Student: What surface of the target does this nanobody cover?

Tutor: A largely helical, histidine-rich face of an Exiguobacterium DinB-like domain-containing protein, plus neighbouring loops. All structures and binding effects here are predictions, not experimental findings.

Student: The target is MTDWQQALDRHVGVGVRTTRDLIRLIQPEDWDKRPISGKRSVYEVAVHLAVLLEADLRIATGATADEMAQFYAVPVLPEQLVDRLDQSWQYYQDRLMADFSTETTYWGVTDSTTGWLLEAAVHLYHHRSQLLDYLNLLGYDIKLDLFE

The starting nanobody is QVQLQESGGGLVQAGGSLRLSCAASGRTFFPEGMGWFRQAPGKEREFVAAIHLDDDSTKYVDSVKGRFTISRDNSKNTVYLEMNSLKPEDTAVYYCGATDLFGHGIEDSEAYFYWGQGTQVTVSS

Tutor: Numbering runs sequentially along each chain. Replaced residues are the binder's; the residues they touch are the target's.

Student: What happens with isoleucine in place of Phe29, threonine in place of Asp100 and Phe102, and glutamine in place of Tyr114?

Tutor: Phe29 contacts Tyr72, Asp100 contacts Trp107, Phe102 covers Val122, His123 and His126, and Tyr114 grazes the target. Predicted affinity falls, with no reliable pose. Losing three aromatic rings may cost packing.

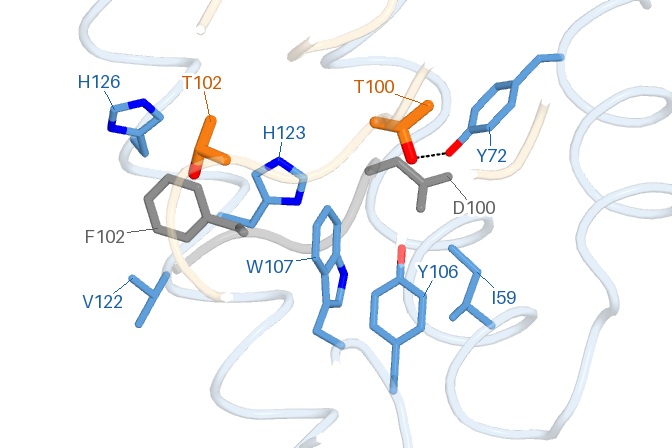
Threonines replacing Asp100 and Phe102 near Trp107 and His123, with old side chains gray, new ones orange and target residues blue. Dashes in these pictures mark polar contacts in a single prediction; the description keeps to bonds found in a majority of the models.

Student: Leucine in place of Asp55 and Gly103, tyrosine in place of Asp100, and lysine in place of Glu110?

Tutor: Asp100 meets Trp107; the others touch little. Predicted affinity rises, making this the baseline. Leu55 packs against His126, Tyr100 against Tyr72, Leu103 against Glu119 and Lys110 against Gly108. The added packing probably helps, though no replacement is isolated.

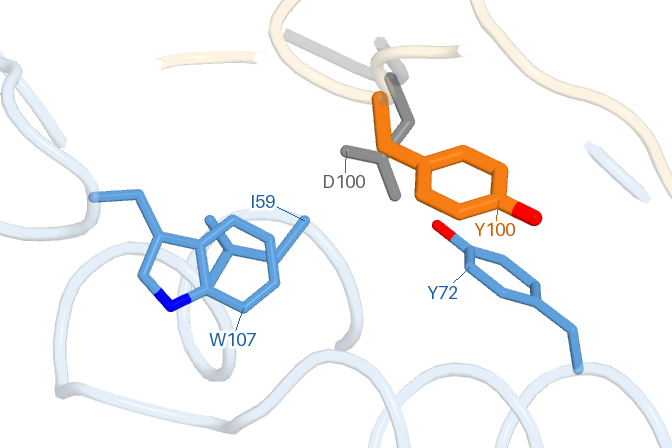
Tyrosine replacing Asp100, near Ile59, Tyr72 and Trp107.

Student: Glutamate in place of Phe30, and serine in place of His104?

Tutor: Phe30 contacts Arg40 and Glu44; His104 touches Val109 and Trp116 and hydrogen-bonds to Glu119. Predicted affinity holds steady. Both positions keep their hydrogen bonds, perhaps offsetting repulsion between Glu30 and Glu44.

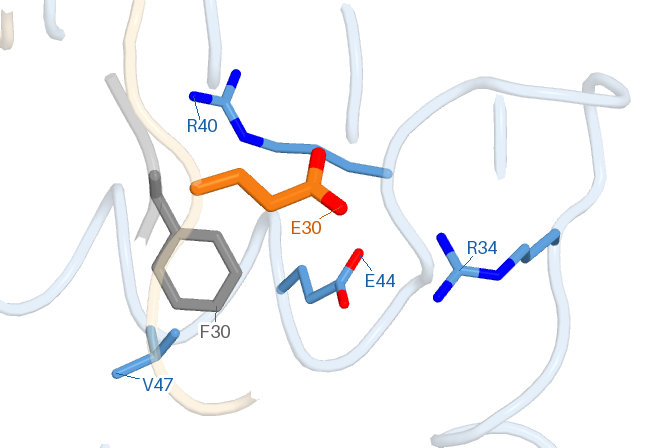
Glutamate replacing Phe30, near Arg40, Glu44 and Val47.

Student: Glutamate in place of Leu53, valine in place of Tyr100, histidine in place of Phe102, and arginine in place of Leu103?

Tutor: Leu53 brushes Lys39, Tyr100 meets Tyr72, Phe102 covers His123 and His126, and Leu103 contacts Glu119. The design is predicted to bind worse, despite salt bridges from Glu53 to Arg40 and from Arg103 to Asp111 and Glu119. His102 loses His126, which may contribute.

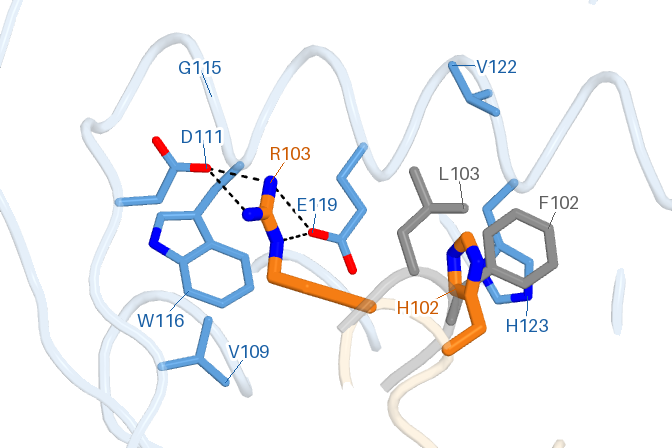
Arginine replacing Leu103 and histidine replacing Phe102, near Asp111, Glu119 and His123.

Student: Isoleucine in place of Phe30, aspartate in place of Phe102 and Leu103, and leucine in place of Phe113?

Tutor: Phe30 meets Arg40 and Glu44, Phe102 the two histidines, Leu103 Glu119, and Phe113 Ile59, Ala65 and Trp107. Predicted affinity decreases. Neither aspartate keeps a stable contact, and Leu113 reaches only alanines, suggesting lost hydrophobic packing.

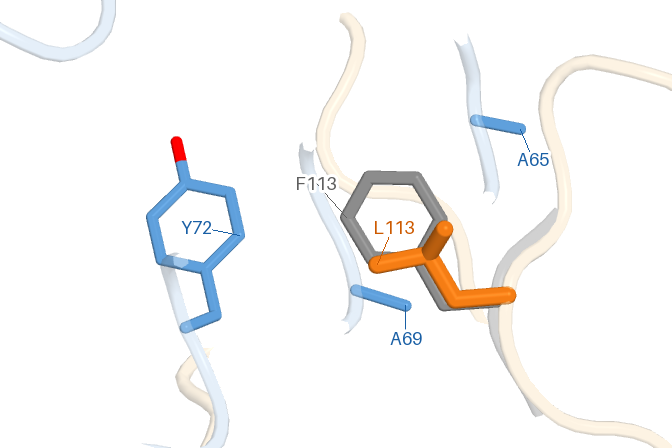
Leucine replacing Phe113 near Ala65 and Ala69, with the old binder overlaid on the new pose.

Student: Threonine in place of Leu53, and tyrosine in place of Phe113?

Tutor: Leu53 skims Lys39, while Phe113 occupies the patch around Ile59. Predicted affinity is about the same. Thr53 meets Arg40, and Tyr113 keeps the patch and adds Met68, so either ring seems to fit.

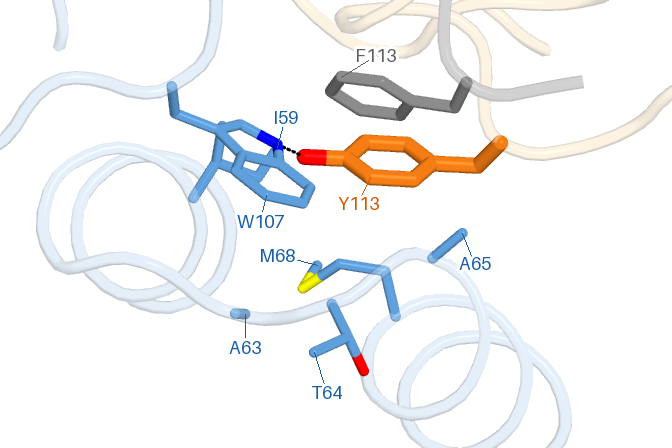
Tyrosine replacing Phe113, near Ile59, Ala65, Met68 and Trp107.

Student: Lysine in place of His104, and leucine in place of Lys110?

Tutor: His104 contacts Val109, Trp116 and Glu119; Lys110 touches Gly108. Predicted affinity barely moves. Leu110 keeps Gly108, and Lys104 forms salt bridges with Asp111 and Glu119, which may only repay the cost of shedding water.

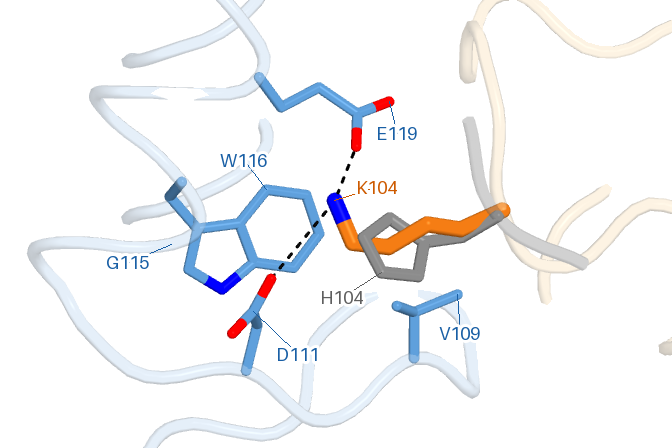
Lysine replacing His104, near Asp111 and Glu119.

Student: Isoleucine in place of Leu53, leucine in place of Asp54, valine in place of Leu101, and serine in place of Leu103?

Tutor: Leu53 grazes Lys39, Asp54 bonds with Arg40 and Gln130, Leu101 meets Val109 and Trp116, and Leu103 meets Glu119. This is a far poorer predicted binder, without a dependable pose. Leucine cannot supply aspartate's polar bonds, one plausible cause.

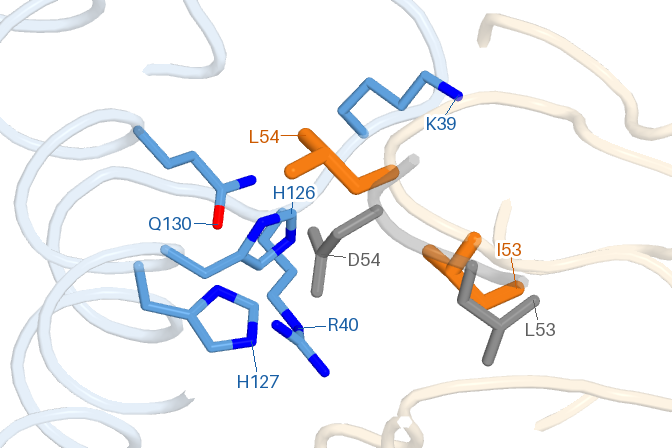
Leucine replacing Asp54 and isoleucine replacing Leu53, near Lys39, Arg40 and Gln130.

Student: Lysine in place of Phe30, asparagine in place of Asp54, leucine in place of Phe102, and arginine in place of Phe113?

Tutor: Asp54 pairs with Arg40, and the phenylalanines rest on Glu44, the histidines and the Ile59 patch. Predicted affinity falls sharply, and the pose is uncertain. Three rings and an acidic charge disappear together, so the blame cannot be divided.

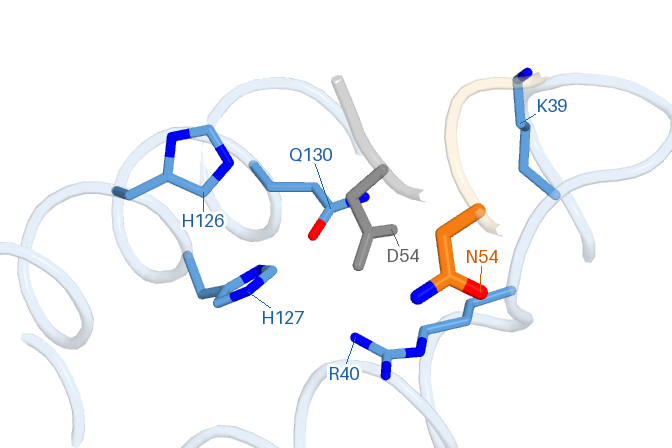
Asparagine replacing Asp54, near Arg40, His127 and Gln130.

Student: Leucine in place of Pro31, and proline in place of His104?

Tutor: Pro31's backbone hydrogen-bonds to Arg40; His104 contacts Val109, Trp116 and Glu119. Predicted affinity increases greatly, and this becomes the baseline. Leu31 keeps the bond, while Pro104 retains only Val109. Elsewhere, the binder's Arg27 gains a hydrogen bond to Tyr72's backbone, and its Phe29 one to Arg40. Perhaps CDR1 settles better without proline while CDR3 stiffens with it, but the effects cannot be separated.

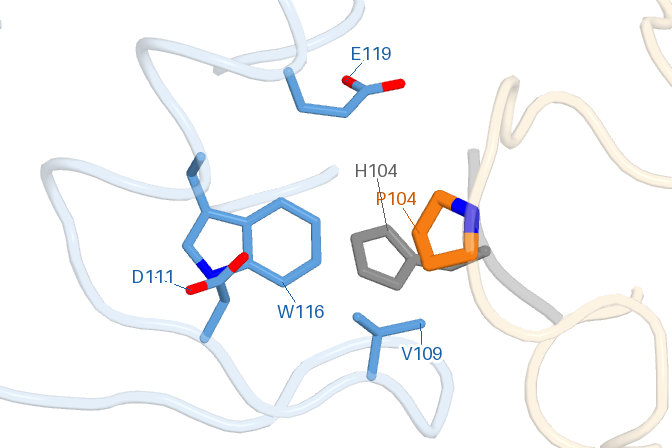
Proline replacing His104, near Val109, Trp116 and Glu119.

Student: Isoleucine in place of Phe29, and glutamate in place of Met34?

Tutor: Phe29 contacts Arg40, Glu44 and Val47; Met34 has no lasting contact. Predicted affinity is essentially unchanged. Ile29 loses Val47 but keeps Glu44 and the backbone bond to Arg40, so the ring seems dispensable. Glu34 stays unengaged.

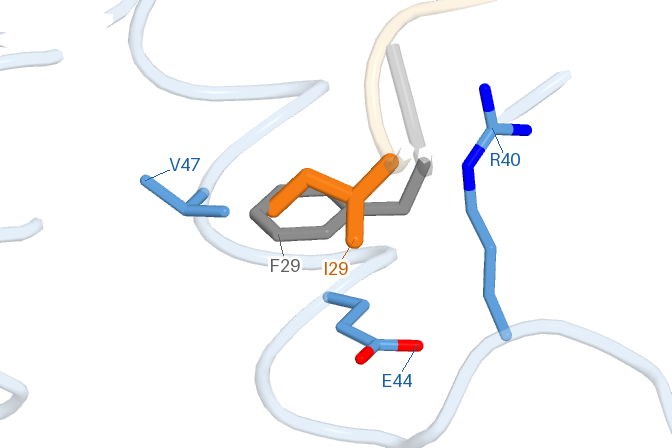
Isoleucine replacing Phe29, near Arg40, Glu44 and Val47.

Student: Isoleucine in place of Leu31, tyrosine in place of Phe102, serine in place of Lys110, and leucine in place of Tyr112?

Tutor: In order, they touch Arg40, the two histidines, Gly108 and, faintly, Trp107. The design is predicted to bind worse. All four positions keep their partners, so the contacts leave this unexplained.

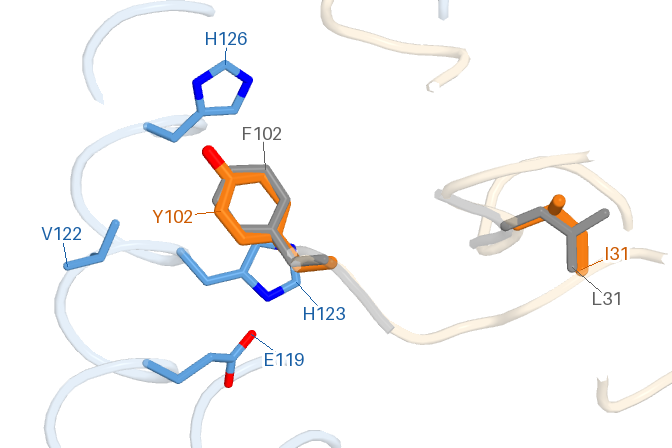
Tyrosine replacing Phe102 and isoleucine replacing Leu31, with Val122, His123 and His126.

Student: Phenylalanine in place of Leu53, and arginine in place of Tyr100?

Tutor: Leu53's backbone bonds to Lys39; Tyr100 lies against Met68 and Tyr72. Predicted affinity decreases. Phe53 keeps its bond and Arg100 gains a salt bridge to the target's Asp56, but the binder's Phe30 loses Val47, His48 and Val51. That lost packing may outweigh the gain.

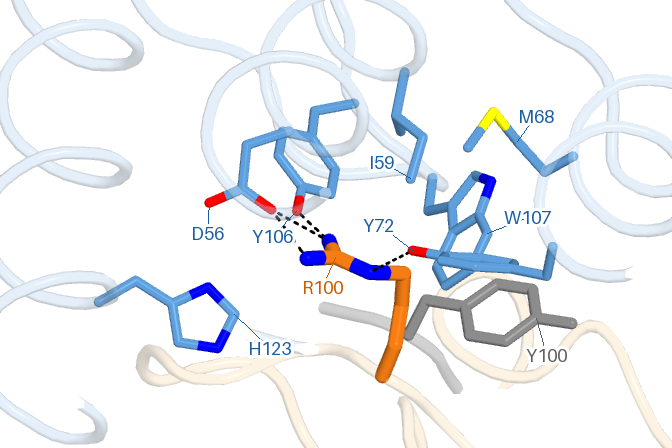
Arginine replacing Tyr100, near the target's Asp56, Met68 and Tyr72.

Student: Lysine in place of Phe29, threonine in place of Glu32, serine in place of Asp54, and tyrosine in place of Phe113?

Tutor: Phe29 meets Glu44 and Val47, and Phe113 the Ile59 patch. Glu32 bonds with Arg40, His48, His123 and His127, and Asp54 with Lys39, His126 and Gln130. The design is predicted to bind much worse, and no trustworthy pose emerges. Tyr113 is tolerated earlier, so losing both acids is a likelier cause.

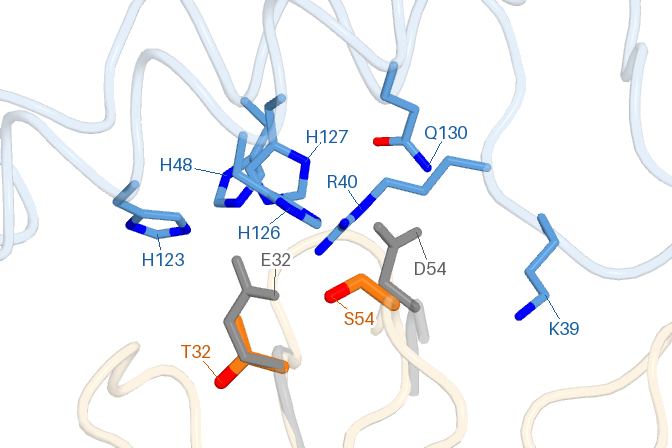
Threonine replacing Glu32 and serine replacing Asp54 near His48, His123 and Gln130, overlaid on the baseline's pose.

Student: Glycine in place of Leu31, glutamate in place of Leu101, tyrosine in place of Asp108, and threonine in place of Tyr112?

Tutor: Leu31 bonds to Arg40; the rest touch only lightly. Predicted affinity falls steeply. The pose shifts, the binder's Arg27 and Phe29 lose their hydrogen bonds, and Glu101 sits near Glu119. Charge repulsion and a floppier CDR1 may both contribute.

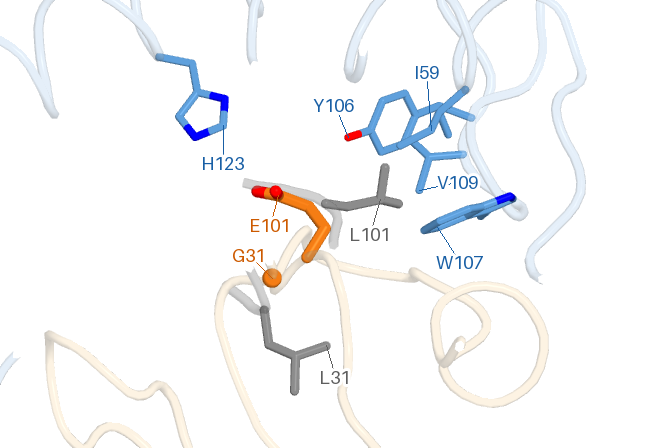
Glutamate replacing Leu101 and glycine replacing Leu31, with Tyr106, Trp107 and Val109.

Student: Histidine in place of Leu103, and serine in place of Asp108?

Tutor: Leu103 now only brushes Glu119 and Val122, and Asp108 grazes Gly108. Predicted affinity stays level. His103 rests against Glu119 and Ser108 remains marginal, suggesting tolerant positions.

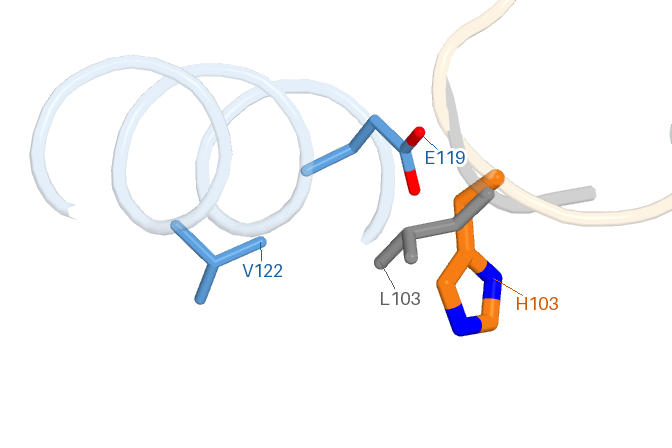
Histidine replacing Leu103, near Glu119 and Val122.

Student: Which design is best overall?

Tutor: The baseline carrying Leu31, Leu55, Tyr100, Leu103, Pro104 and Lys110. It is a far better predicted binder than the start, with a moderately confident interface: QVQLQESGGGLVQAGGSLRLSCAASGRTFFLEGMGWFRQAPGKEREFVAAIHLDLDSTKYVDSVKGRFTISRDNSKNTVYLEMNSLKPEDTAVYYCGATYLFLPGIEDSKAYFYWGQGTQVTVSS

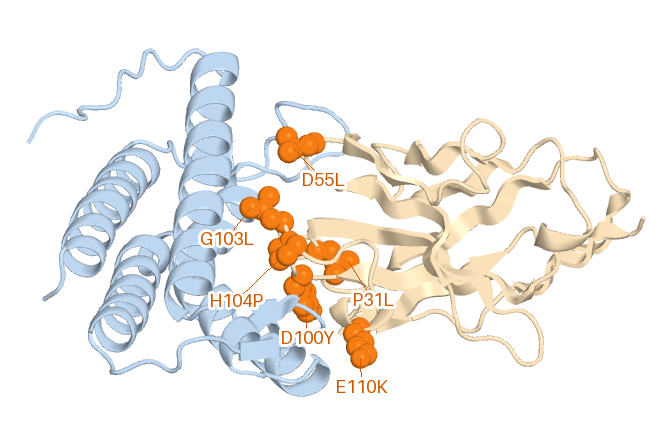
The final complex, target pale blue and binder pale orange, with changed side chains as orange spheres.

Student: What does this target want from a binder?

Tutor: The predictions favor acids at binder positions 32 and 54, facing the target's histidines, Arg40 and Gln130. They favor aromatic rings at 100 against Met68 and Tyr72, at 102 against His123 and His126, and at 113 on the Ile59 patch, with Phe30 covering Val47 and Val51. Leu31 with Pro104 is the preferred loop pairing. They discourage removing those acids, putting acids at 101 to 103, or trading packing for salt bridges. Because the replacements come in groups, each single-position preference remains an inference.